User: The target is dynein light chain.

Target sequence: MASAMPPAENMPEKKEKLEPQIKSVDMSEDMQAEAIEVAQEAMEKNTIEKDIAQHIKREFDQRKGATWHCIVGRNFGSFVTHETKHFIYFYLGHVAILLFKTQ

Starting nanobody, numbered sequentially along the chain: QVQLVESGGGLVQPGGSLRLSCAASGSISSILRMGWYRQAPGEQRESVASMGSTGRERYADSVKGRFTISRDNAKNTVALQMNSLKPEDTAVYYCHARRLRSSKLYDYWGQGTQVTVSS

Predicted structure:
């Protein structure tokens, strides 16, 4: 297990306060890191959940190829079929983000 | 485990420039963000500049336009070019990395390198 002693929580950026919590995942760790970074940017630039989802979906289509789907909200159930290694469900703060690829 | 080794600190006159470098080694996959924090005596450590896994740069307002972060993924190195330095930039500068592993986030810190801007 990797461990480093963090000296302080001096995280002055707004998105640093939106700590990611991964709830369910089938995705490489490098791609998970990309998903979290894209989502943090989307939440910085947008306040409406639909616009956040659109930002994330479009960024992933561009970076990783079509076809990605993204749902952003606070309290929803979901059940989806996705391509192997192309699914993540995580929270940023109180906002749930579901991101997965089909086809 | 991620190890971070900083270099490039020193003493410089106001208006001068320095380039800090941070080499990452060990288990360096899935890094979300790497960058630089600084801490002056008696002050809280503050974020200076960072670069995310997507290449997106972030800067503290106090350094925008003067500092530039860059990354060399082939050498696992992040660098901070500091131009137009001011006495208020005097601090210990720490390299920082945040890594995702097994659905958890880990923070790694270098030992720090002193930057002194004396008038």
């Amino acid at each position: 297990m990797a461990s480093a002693m963090p000296p302080a929580e001096n995280m002055p950026e707004k998105k640093e306060k939106l700590e990611p919590q991964i709830k369910s995942v089938d995705m490489s760790e490098d791609m998970q890191a990309e998903a979290i970074e894209v989502a943090q940017e989307a939440m910085e630039k947008n306040t409406i959940e639909k616009d956040i989802a659109q930002h994330i979906k479009r960024e992933f289509d561009q970076r990783k190829g079509a076809t990605w789907h993204c749902i952003v909200g606070r309290n929803f159930g979901s059940f989806v079929t996705h391509e192997t290694k192309h699914f993540i469900y995580f929270y940023l703060g109180h906002v749930a983000i579901l991101l997965f690829k089909t086809q | 485990q991620v190890q971070l080794v900083e270099s490039g600190g020193g003493l410089v006159q106001p208006g001068g420039s320095l380039r800090l470098s941070c080499a990452a080694s060990g288990s360096i996959s899935s890094i979300l963000r790497m960058g630089w924090y600084r801490q002056a005596p008696g002050e809280q450590r503050e974020s200076v500049a960072s670069m995310g896994s997507t290449g997106r740069e972030r800067y503290a307002d106090s350094v925008k336009g003067r500092f530039t972060i860059s990354r060399d993924n082939a050498k696992n190195t992040v660098a901070l070019q500091m131009n137009s330095l001011k006495p208020e930039d005097t601090a210990v500068y720490y390299c920082h990395a945040r890594r995702l592993r097994s659905s958890k986030l880990y923070d790694y810190w270098g030992q720090g390198t002193q930057v002194t801007v004396s008038s």

Reply: Every structure and binding outcome here comes from prediction, not measurement.

User: Does S53T+R98E give the target a stronger partner than the starting design?

Reply: Yes, a stronger predicted partner, and it becomes the running best. In CDR2, Ser53 only grazes a target helix, whereas Thr53, with its extra methyl, rests against Glu34 there. In CDR3, Glu98 gives up Arg98's salt bridge to target Glu19 and finds no steady partner. The pose shifts, bringing binder Leu32 and Thr54 onto target Glu37. That closer fit may explain the gain, but neither substitution is tested alone.

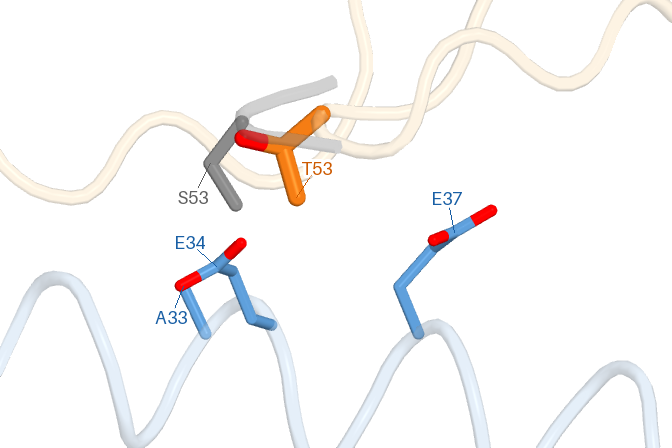
S53T beside target Ala33, Glu34 and Glu37, with the old side chain gray, the new one orange and target residues blue. Here and below, any dashes link polar atoms that lie close in one sampled model; the text counts only contacts that most of the models share.

User: Predict the consequence of L32A+R33K+Y108I for target engagement.

Reply: Much weaker predicted engagement. In CDR1, Leu32 covers target Ala33, Ile36 and Glu37, while the short Ala32 hardly reaches Ala33. Lys33 keeps Arg33's charge but loses its salt bridge to target Glu37, ending up near the like-charged target Lys17 as the binder moves. Position 108 has no steady contact either way, so the CDR1 losses are the likelier cause.

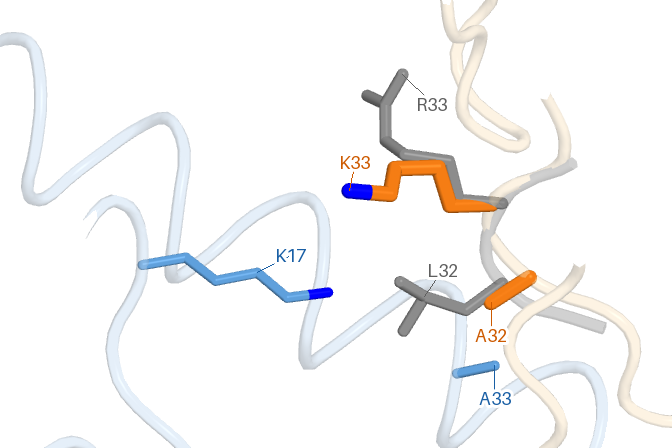
L32A and R33K with target Lys17 and Ala33, the old binder overlaid on the new pose.

User: If L32G+T53S+R56L were the only difference from the running best, would binding remain the same?

Reply: No, it is predicted to fall sharply. Gly32 has no side chain to cover the target helix. In CDR2, Leu56 still touches target Glu41 but cannot form Arg56's salt bridge. Ser53 trades contact with target Glu34 for hydrogen bonds to Glu37 in a shifted pose, apparently too little to compensate.

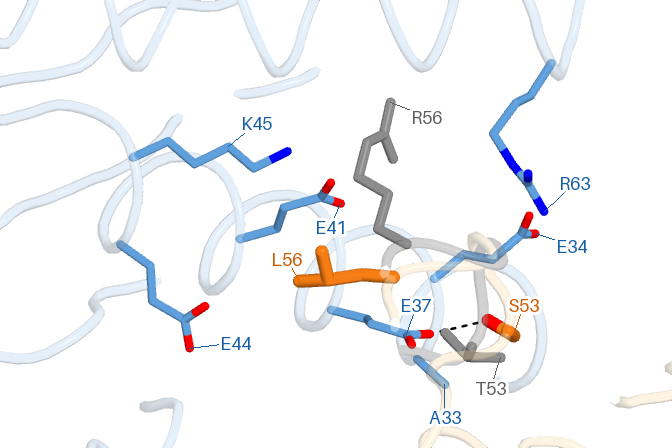
R56L and T53S among target Ala33, Glu34, Glu37, Glu41 and Glu44.

User: Suppose someone swaps in R33N+T53G. Is that an upgrade for binding?

Reply: No, a large predicted downgrade. Neutral Asn33 loses the salt bridge to target Glu37, and Gly53 replaces contact with target Glu34 with a backbone hydrogen bond to Glu37. The binder repositions, and its Thr54 loses a backbone hydrogen bond to target Arg63. Either substitution could be responsible.

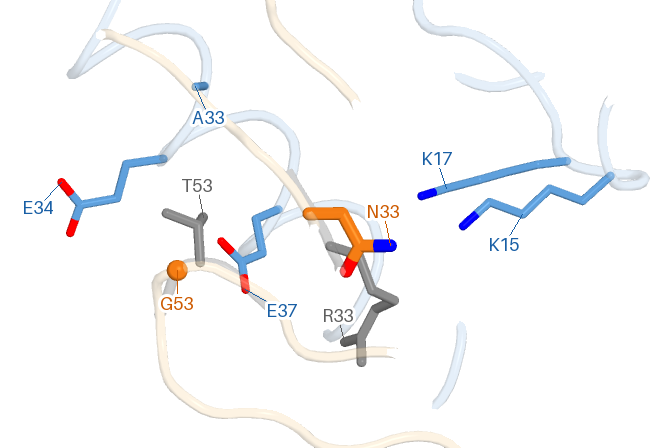
T53G and R33N near target Lys17, Glu34 and Glu37.

User: Does T54V+R56T+L105F make a stronger partner than the running best?

Reply: No, an equivalent one in the model, so it is not kept. Val54 lacks threonine's hydroxyl but adds contact with target Glu34. Thr56 replaces the salt bridge with hydrogen bonds to target Glu37 and Glu41. In CDR3, Phe105 reaches beyond target Pro20 to Ile22 and Ile36. As the pose shifts, binder Leu32 and Leu100 each lose some contact, so gains and losses may cancel.

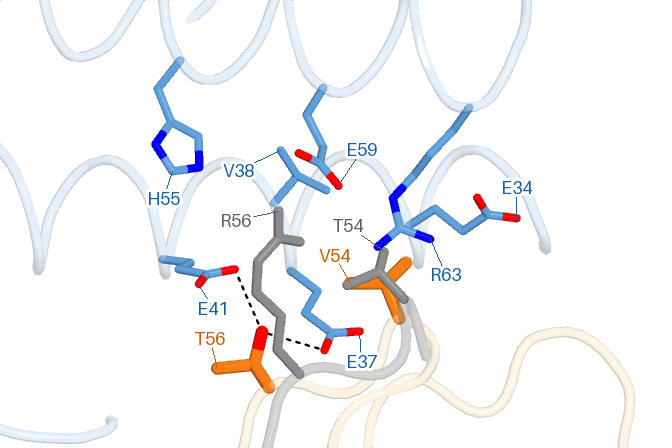
T54V and R56T with target Glu34, Glu37, Glu41 and Arg63.

User: What do you predict for engagement with S30A+R56F+S103K?

Reply: Probably stronger engagement, making this the running best. Phe56 gives up the salt bridge to target Glu41 but lies across Glu41, Glu44 and Lys45 in an adjusted pose. Charged side chains have carbon stems that a flat ring can cover. Ala30 in CDR1 keeps serine's contacts with target Glu29 and Asp30, and Lys103 in CDR3 stays against target Ile22. The ring is a plausible, though unisolated, source of the gain.

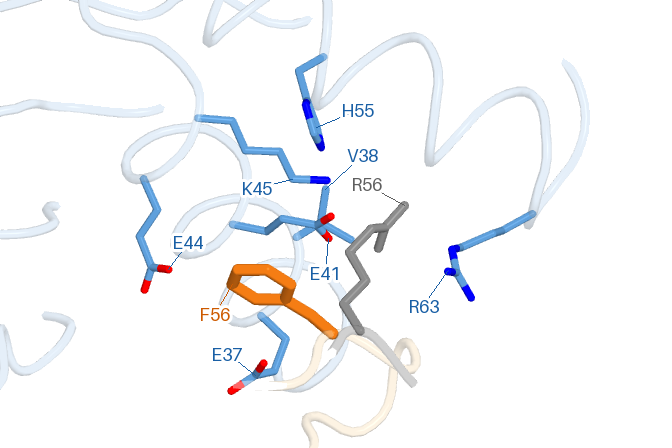
R56F beside target Glu41, Glu44 and Lys45.

User: With T53V+T54S+S102N as the only difference, does binding stay the same?

Reply: No, it is predicted to increase, and this candidate is carried forward. Val53 keeps threonine's contacts with target Glu34 and Glu37, suggesting that shape matters more there than a hydroxyl. Ser54 holds on to target Arg63 and adds backbone and side-chain hydrogen bonds to Glu37. Asn102 in CDR3 preserves the backbone bond to target Glu29, and binder Leu100 gains target Ala33. The added contacts may all contribute.

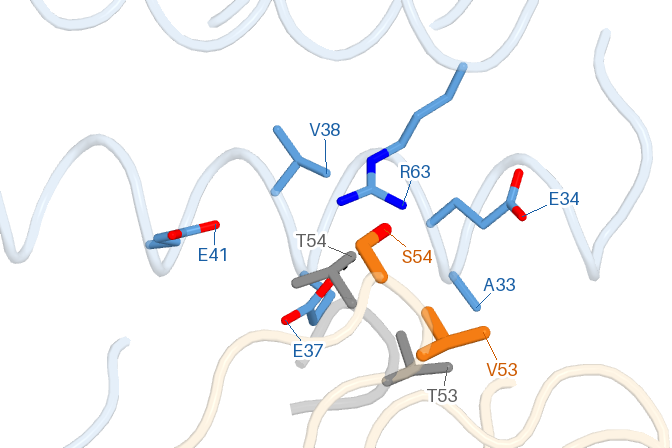
T54S and T53V near target Glu34, Glu37 and Arg63.

User: Would swapping in L32Y+S54N be an upgrade?

Reply: No, a predicted downgrade. Tyr32 keeps leucine's contacts and hydrogen-bonds to target Gln40. Asn54 adds target Glu34 but loses serine's backbone bond to Arg63. Binder Leu100 also comes away from target Ile36, so the larger side chains may disturb the surrounding fit despite their new contacts.

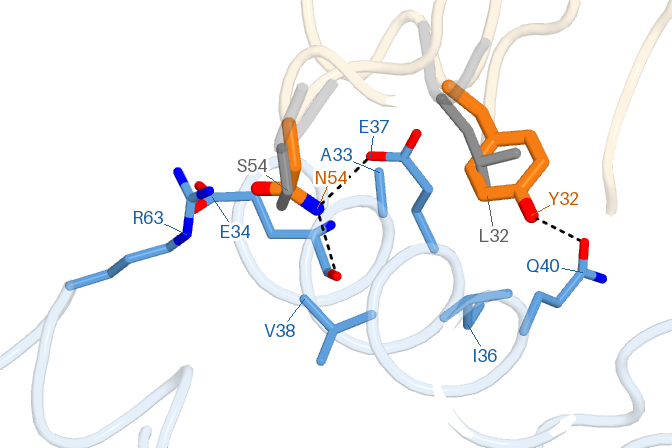
S54N and L32Y with target Glu34, Ile36, Glu37, Gln40 and Arg63.

User: Does L100T+N102H+K103I give the target a stronger partner?

Reply: No, a far weaker one by prediction. Leu100 bridges Ile22 on a target strand and Gln32, Ala33 and Ile36 on the helix, while the smaller, more polar Thr100 reaches only Ala33. His102 and Ile103 keep their predecessors' contacts, which points to lost hydrophobic coverage at binder position 100.

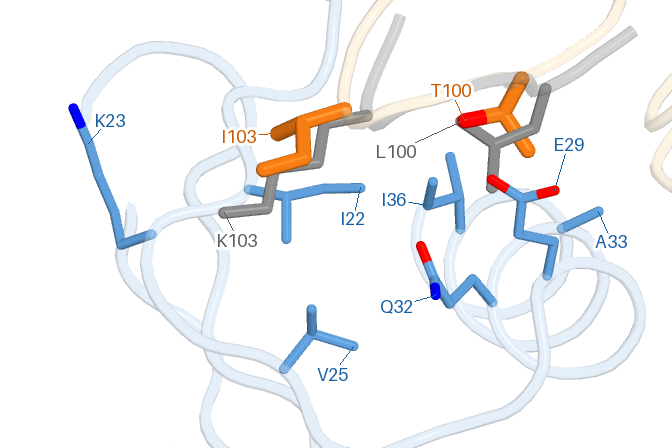
L100T and K103I near target Ile22, Gln32, Ala33 and Ile36.

User: Predict how S29A+L32F affects engagement.

Reply: Probably weaker engagement. Binder position 29 only brushes target Asp30 as either residue. Phe32 keeps leucine's contacts and extends to target Gln40, but binder Leu100 loses target Ile36, as it does with Tyr32. A ring here may be too bulky to share that surface.

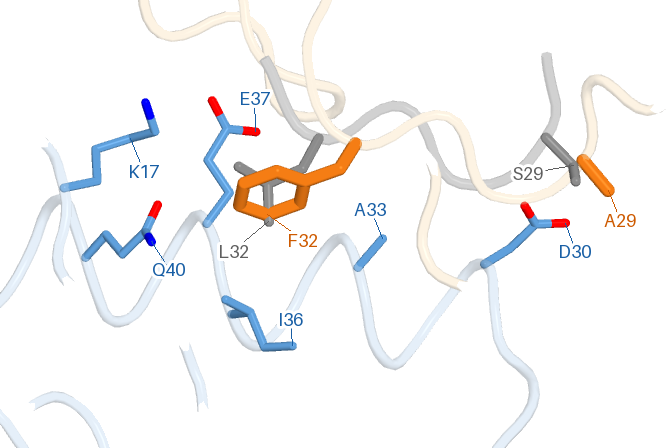
L32F and S29A near target Asp30, Ala33, Ile36, Glu37 and Gln40.

User: If only F56L+L105K differed from the running best, would binding hold steady?

Reply: No, modelled binding decreases. Leu56 retains target Glu41 but not Glu44 or Lys45, and binder Ser54 loses its hydrogen bonds to target Glu37. Lys105 exchanges nonpolar contact with target Pro20 for a salt bridge to Glu19 in the same loop, which seemingly cannot repay the losses.

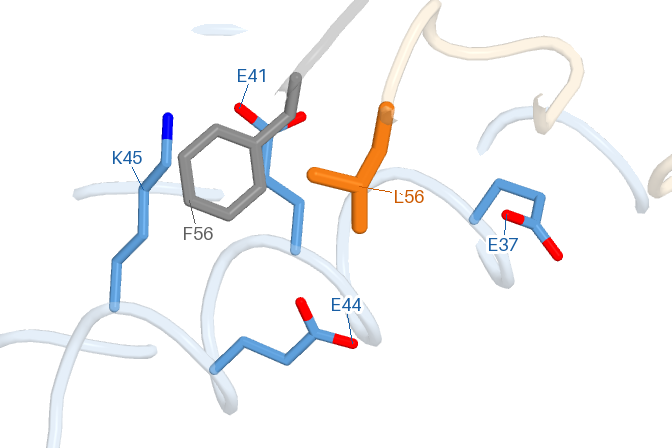
F56L beside target Glu37, Glu41, Glu44 and Lys45.

User: Suppose A30S+L32A+R33H goes in. Is that an upgrade?

Reply: No, the prediction is a steep downgrade. Ser30 makes the same contacts as alanine, but Ala32 leaves the target helix largely uncovered, and His33 leans on target Lys17 instead of pairing with Glu37. Binder Leu100 also loses target Ile36. Again, the changes at binder positions 32 and 33 look costly.

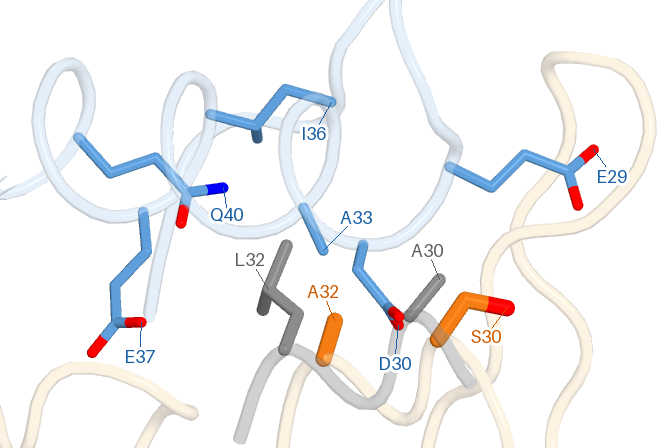
A30S and L32A with target Glu29, Asp30, Ala33, Ile36 and Glu37.

User: Is L100H+N102D a stronger partner than the running best?

Reply: No, it is computed to be much weaker. His100 stays on the helix and hydrogen-bonds to target Glu29, but loses Ile22. Asp102 keeps the backbone bond to target Glu29 while placing a negative charge beside it. Poorer hydrophobic contact and repulsion could both matter.

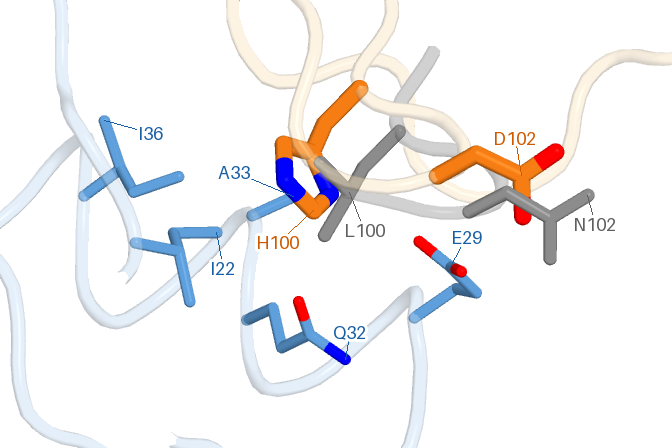
L100H and N102D near target Ile22, Glu29, Gln32, Ala33 and Ile36.

User: What consequence do you predict for S54P+F56Y+L105F?

Reply: Probably weaker engagement. Pro54, with neither a hydroxyl nor a backbone NH, loses serine's hydrogen bonds to target Glu37. In a shifted pose, Tyr56 leaves target Glu44 and Lys45 for Val38 and a hydrogen bond to His55. Phe105 again reaches target Ile22 and Ile36, while binder Leu100 loses Ile36. The CDR2 losses may outweigh the additions.

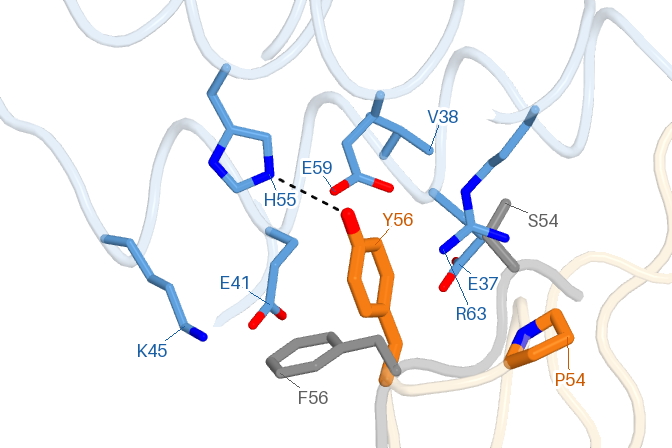
F56Y and S54P with target Glu37, Val38, Glu41, His55 and Arg63.

User: If S54V+F56T were the sole difference, would binding remain the same?

Reply: Yes, predicted binding is about the same, and the running best stands. Val54 loses serine's side-chain hydrogen bond but keeps the backbone ones and nestles against target Glu34, Glu37, Val38 and Arg63. Thr56 abandons the ring's patch and hydrogen-bonds to target Glu37. Both candidates with this pair break even, suggesting an alternative way to hold the helix.

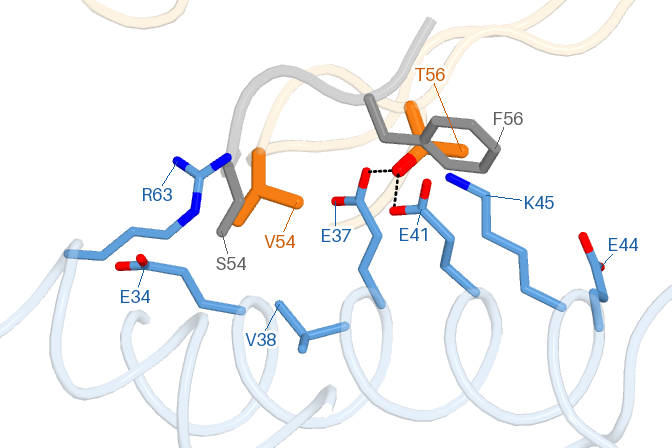
S54V and F56T among target Glu34, Glu37, Val38, Glu41 and Arg63.

User: Would someone swapping in L32I+R101N get an upgrade?

Reply: No, a modelled downgrade. Ile32, branched closer to the backbone, keeps target Ala33 and Ile36 but loses Glu37. In CDR3, neutral Asn101 gives up Arg101's salt bridge and scarcely meets target Glu29. Either loss could account for the result.

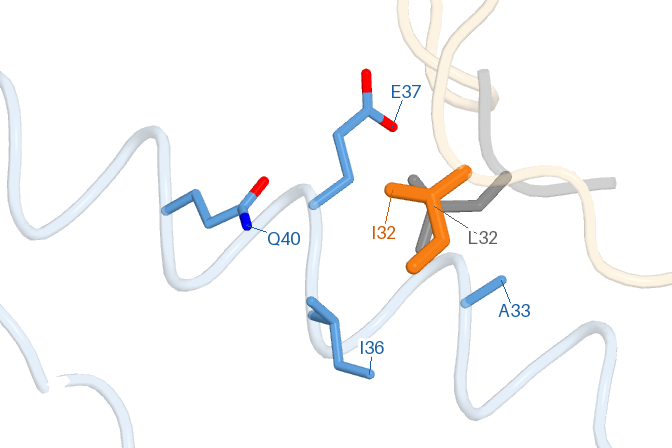
L32I beside target Ala33, Ile36, Glu37 and Gln40.

User: Does V53P+K103S offer the target a stronger partner?

Reply: No, a much weaker predicted one. Pro53 keeps target Glu37 but loses Glu34, while Ser103 touches target Ile22 as lysine does. The pose moves, taking binder Leu32 off target Glu37 and binder Leu100 off target Ala33. Proline's rigid backbone may be reshaping CDR2.

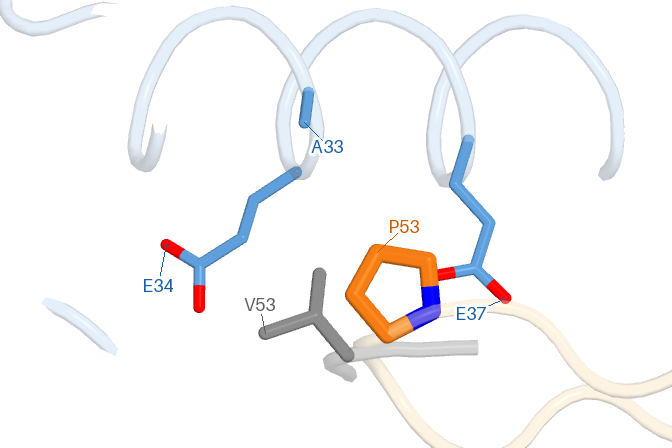
V53P with target Ala33, Glu34 and Glu37.

User: Predict the effect of V53I+S54A+F56P on engagement.

Reply: Probably weaker engagement. Ile53 retains only target Glu34, Ala54 loses the hydrogen bonds to target Glu37 and Arg63, and Pro56 touches only target Glu41. Each substitution thins CDR2's contact, so the cost may be shared.

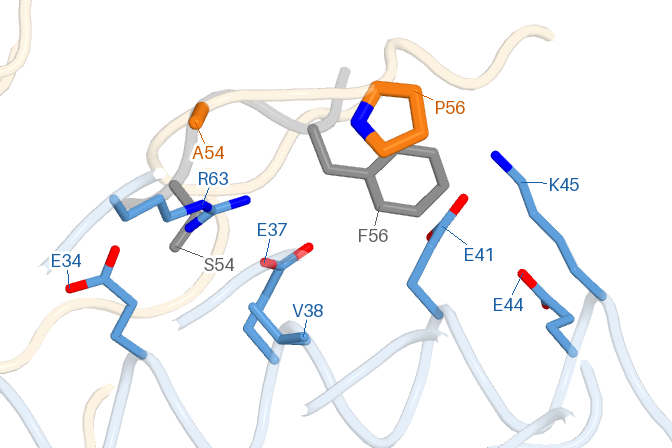
F56P and S54A near target Glu37, Glu41, Glu44, Lys45 and Arg63.

User: Would binding stay the same with just S29E+L32I+R101F?

Reply: No, it is expected to decrease. The binder's new Glu29 sits near the target's own Glu29 and Asp30, where like charges repel, and Phe101 loses the salt bridge to target Glu29. Ile32 keeps all of leucine's contacts here, so the charge changes are the likelier explanation.

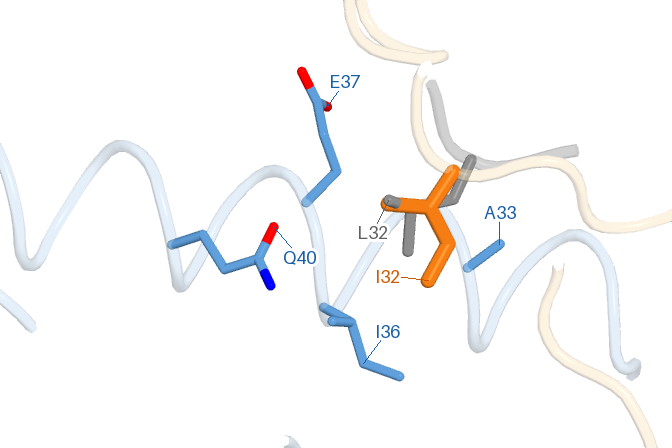
L32I near target Ala33, Ile36, Glu37 and Gln40.

User: Which design is best overall, and what does this target want from a binder?

Reply: The best carries S30A+S53V+T54S+R56F+R98E+S102N+S103K. It is predicted to bind far better than the start, with a confidently modelled interface.

Its sequence: QVQLVESGGGLVQPGGSLRLSCAASGSISAILRMGWYRQAPGEQRESVASMGVSGFERYADSVKGRFTISRDNAKNTVALQMNSLKPEDTAVYYCHAERLRNKKLYDYWGQGTQVTVSS

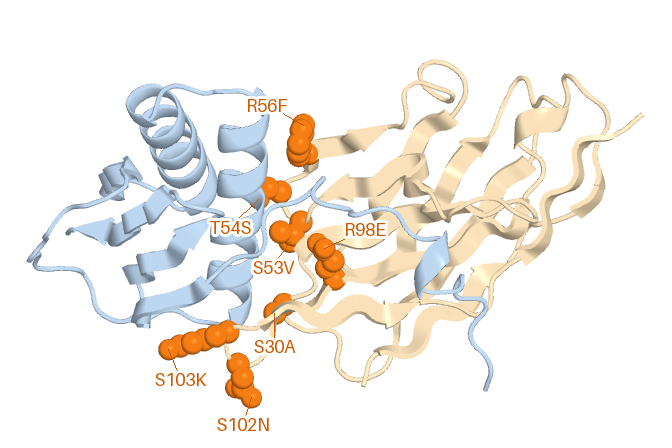
The final complex, with the target pale blue, the binder pale orange and side chains that differ from the start as orange spheres.

The predictions favor a binder that covers the nonpolar parts of an acidic helix and pairs with its charges, though every candidate combines substitutions, so individual roles remain inferences. Binder Leu32 and Leu100 suit the patch around target Ala33 and Ile36, with Leu100 also reaching Ile22. Binder Arg33, Arg58 and Arg101 meet target Glu37, Glu44 and Glu29, while binder Glu98 pairs with target Lys17 in the final model.

In CDR2, the predictions favor a compact branched residue at 53, serine at 54 to bond with target Glu37 and Arg63, and phenylalanine at 56 over target Glu41, Glu44 and Lys45. Val54 with Thr56 is a comparable alternative. They disfavor tiny or aromatic residues at binder position 32, polar ones at 100, proline at these CDR2 positions, loss of Arg33 or Arg101, and negative charges beside target Glu29 and Asp30.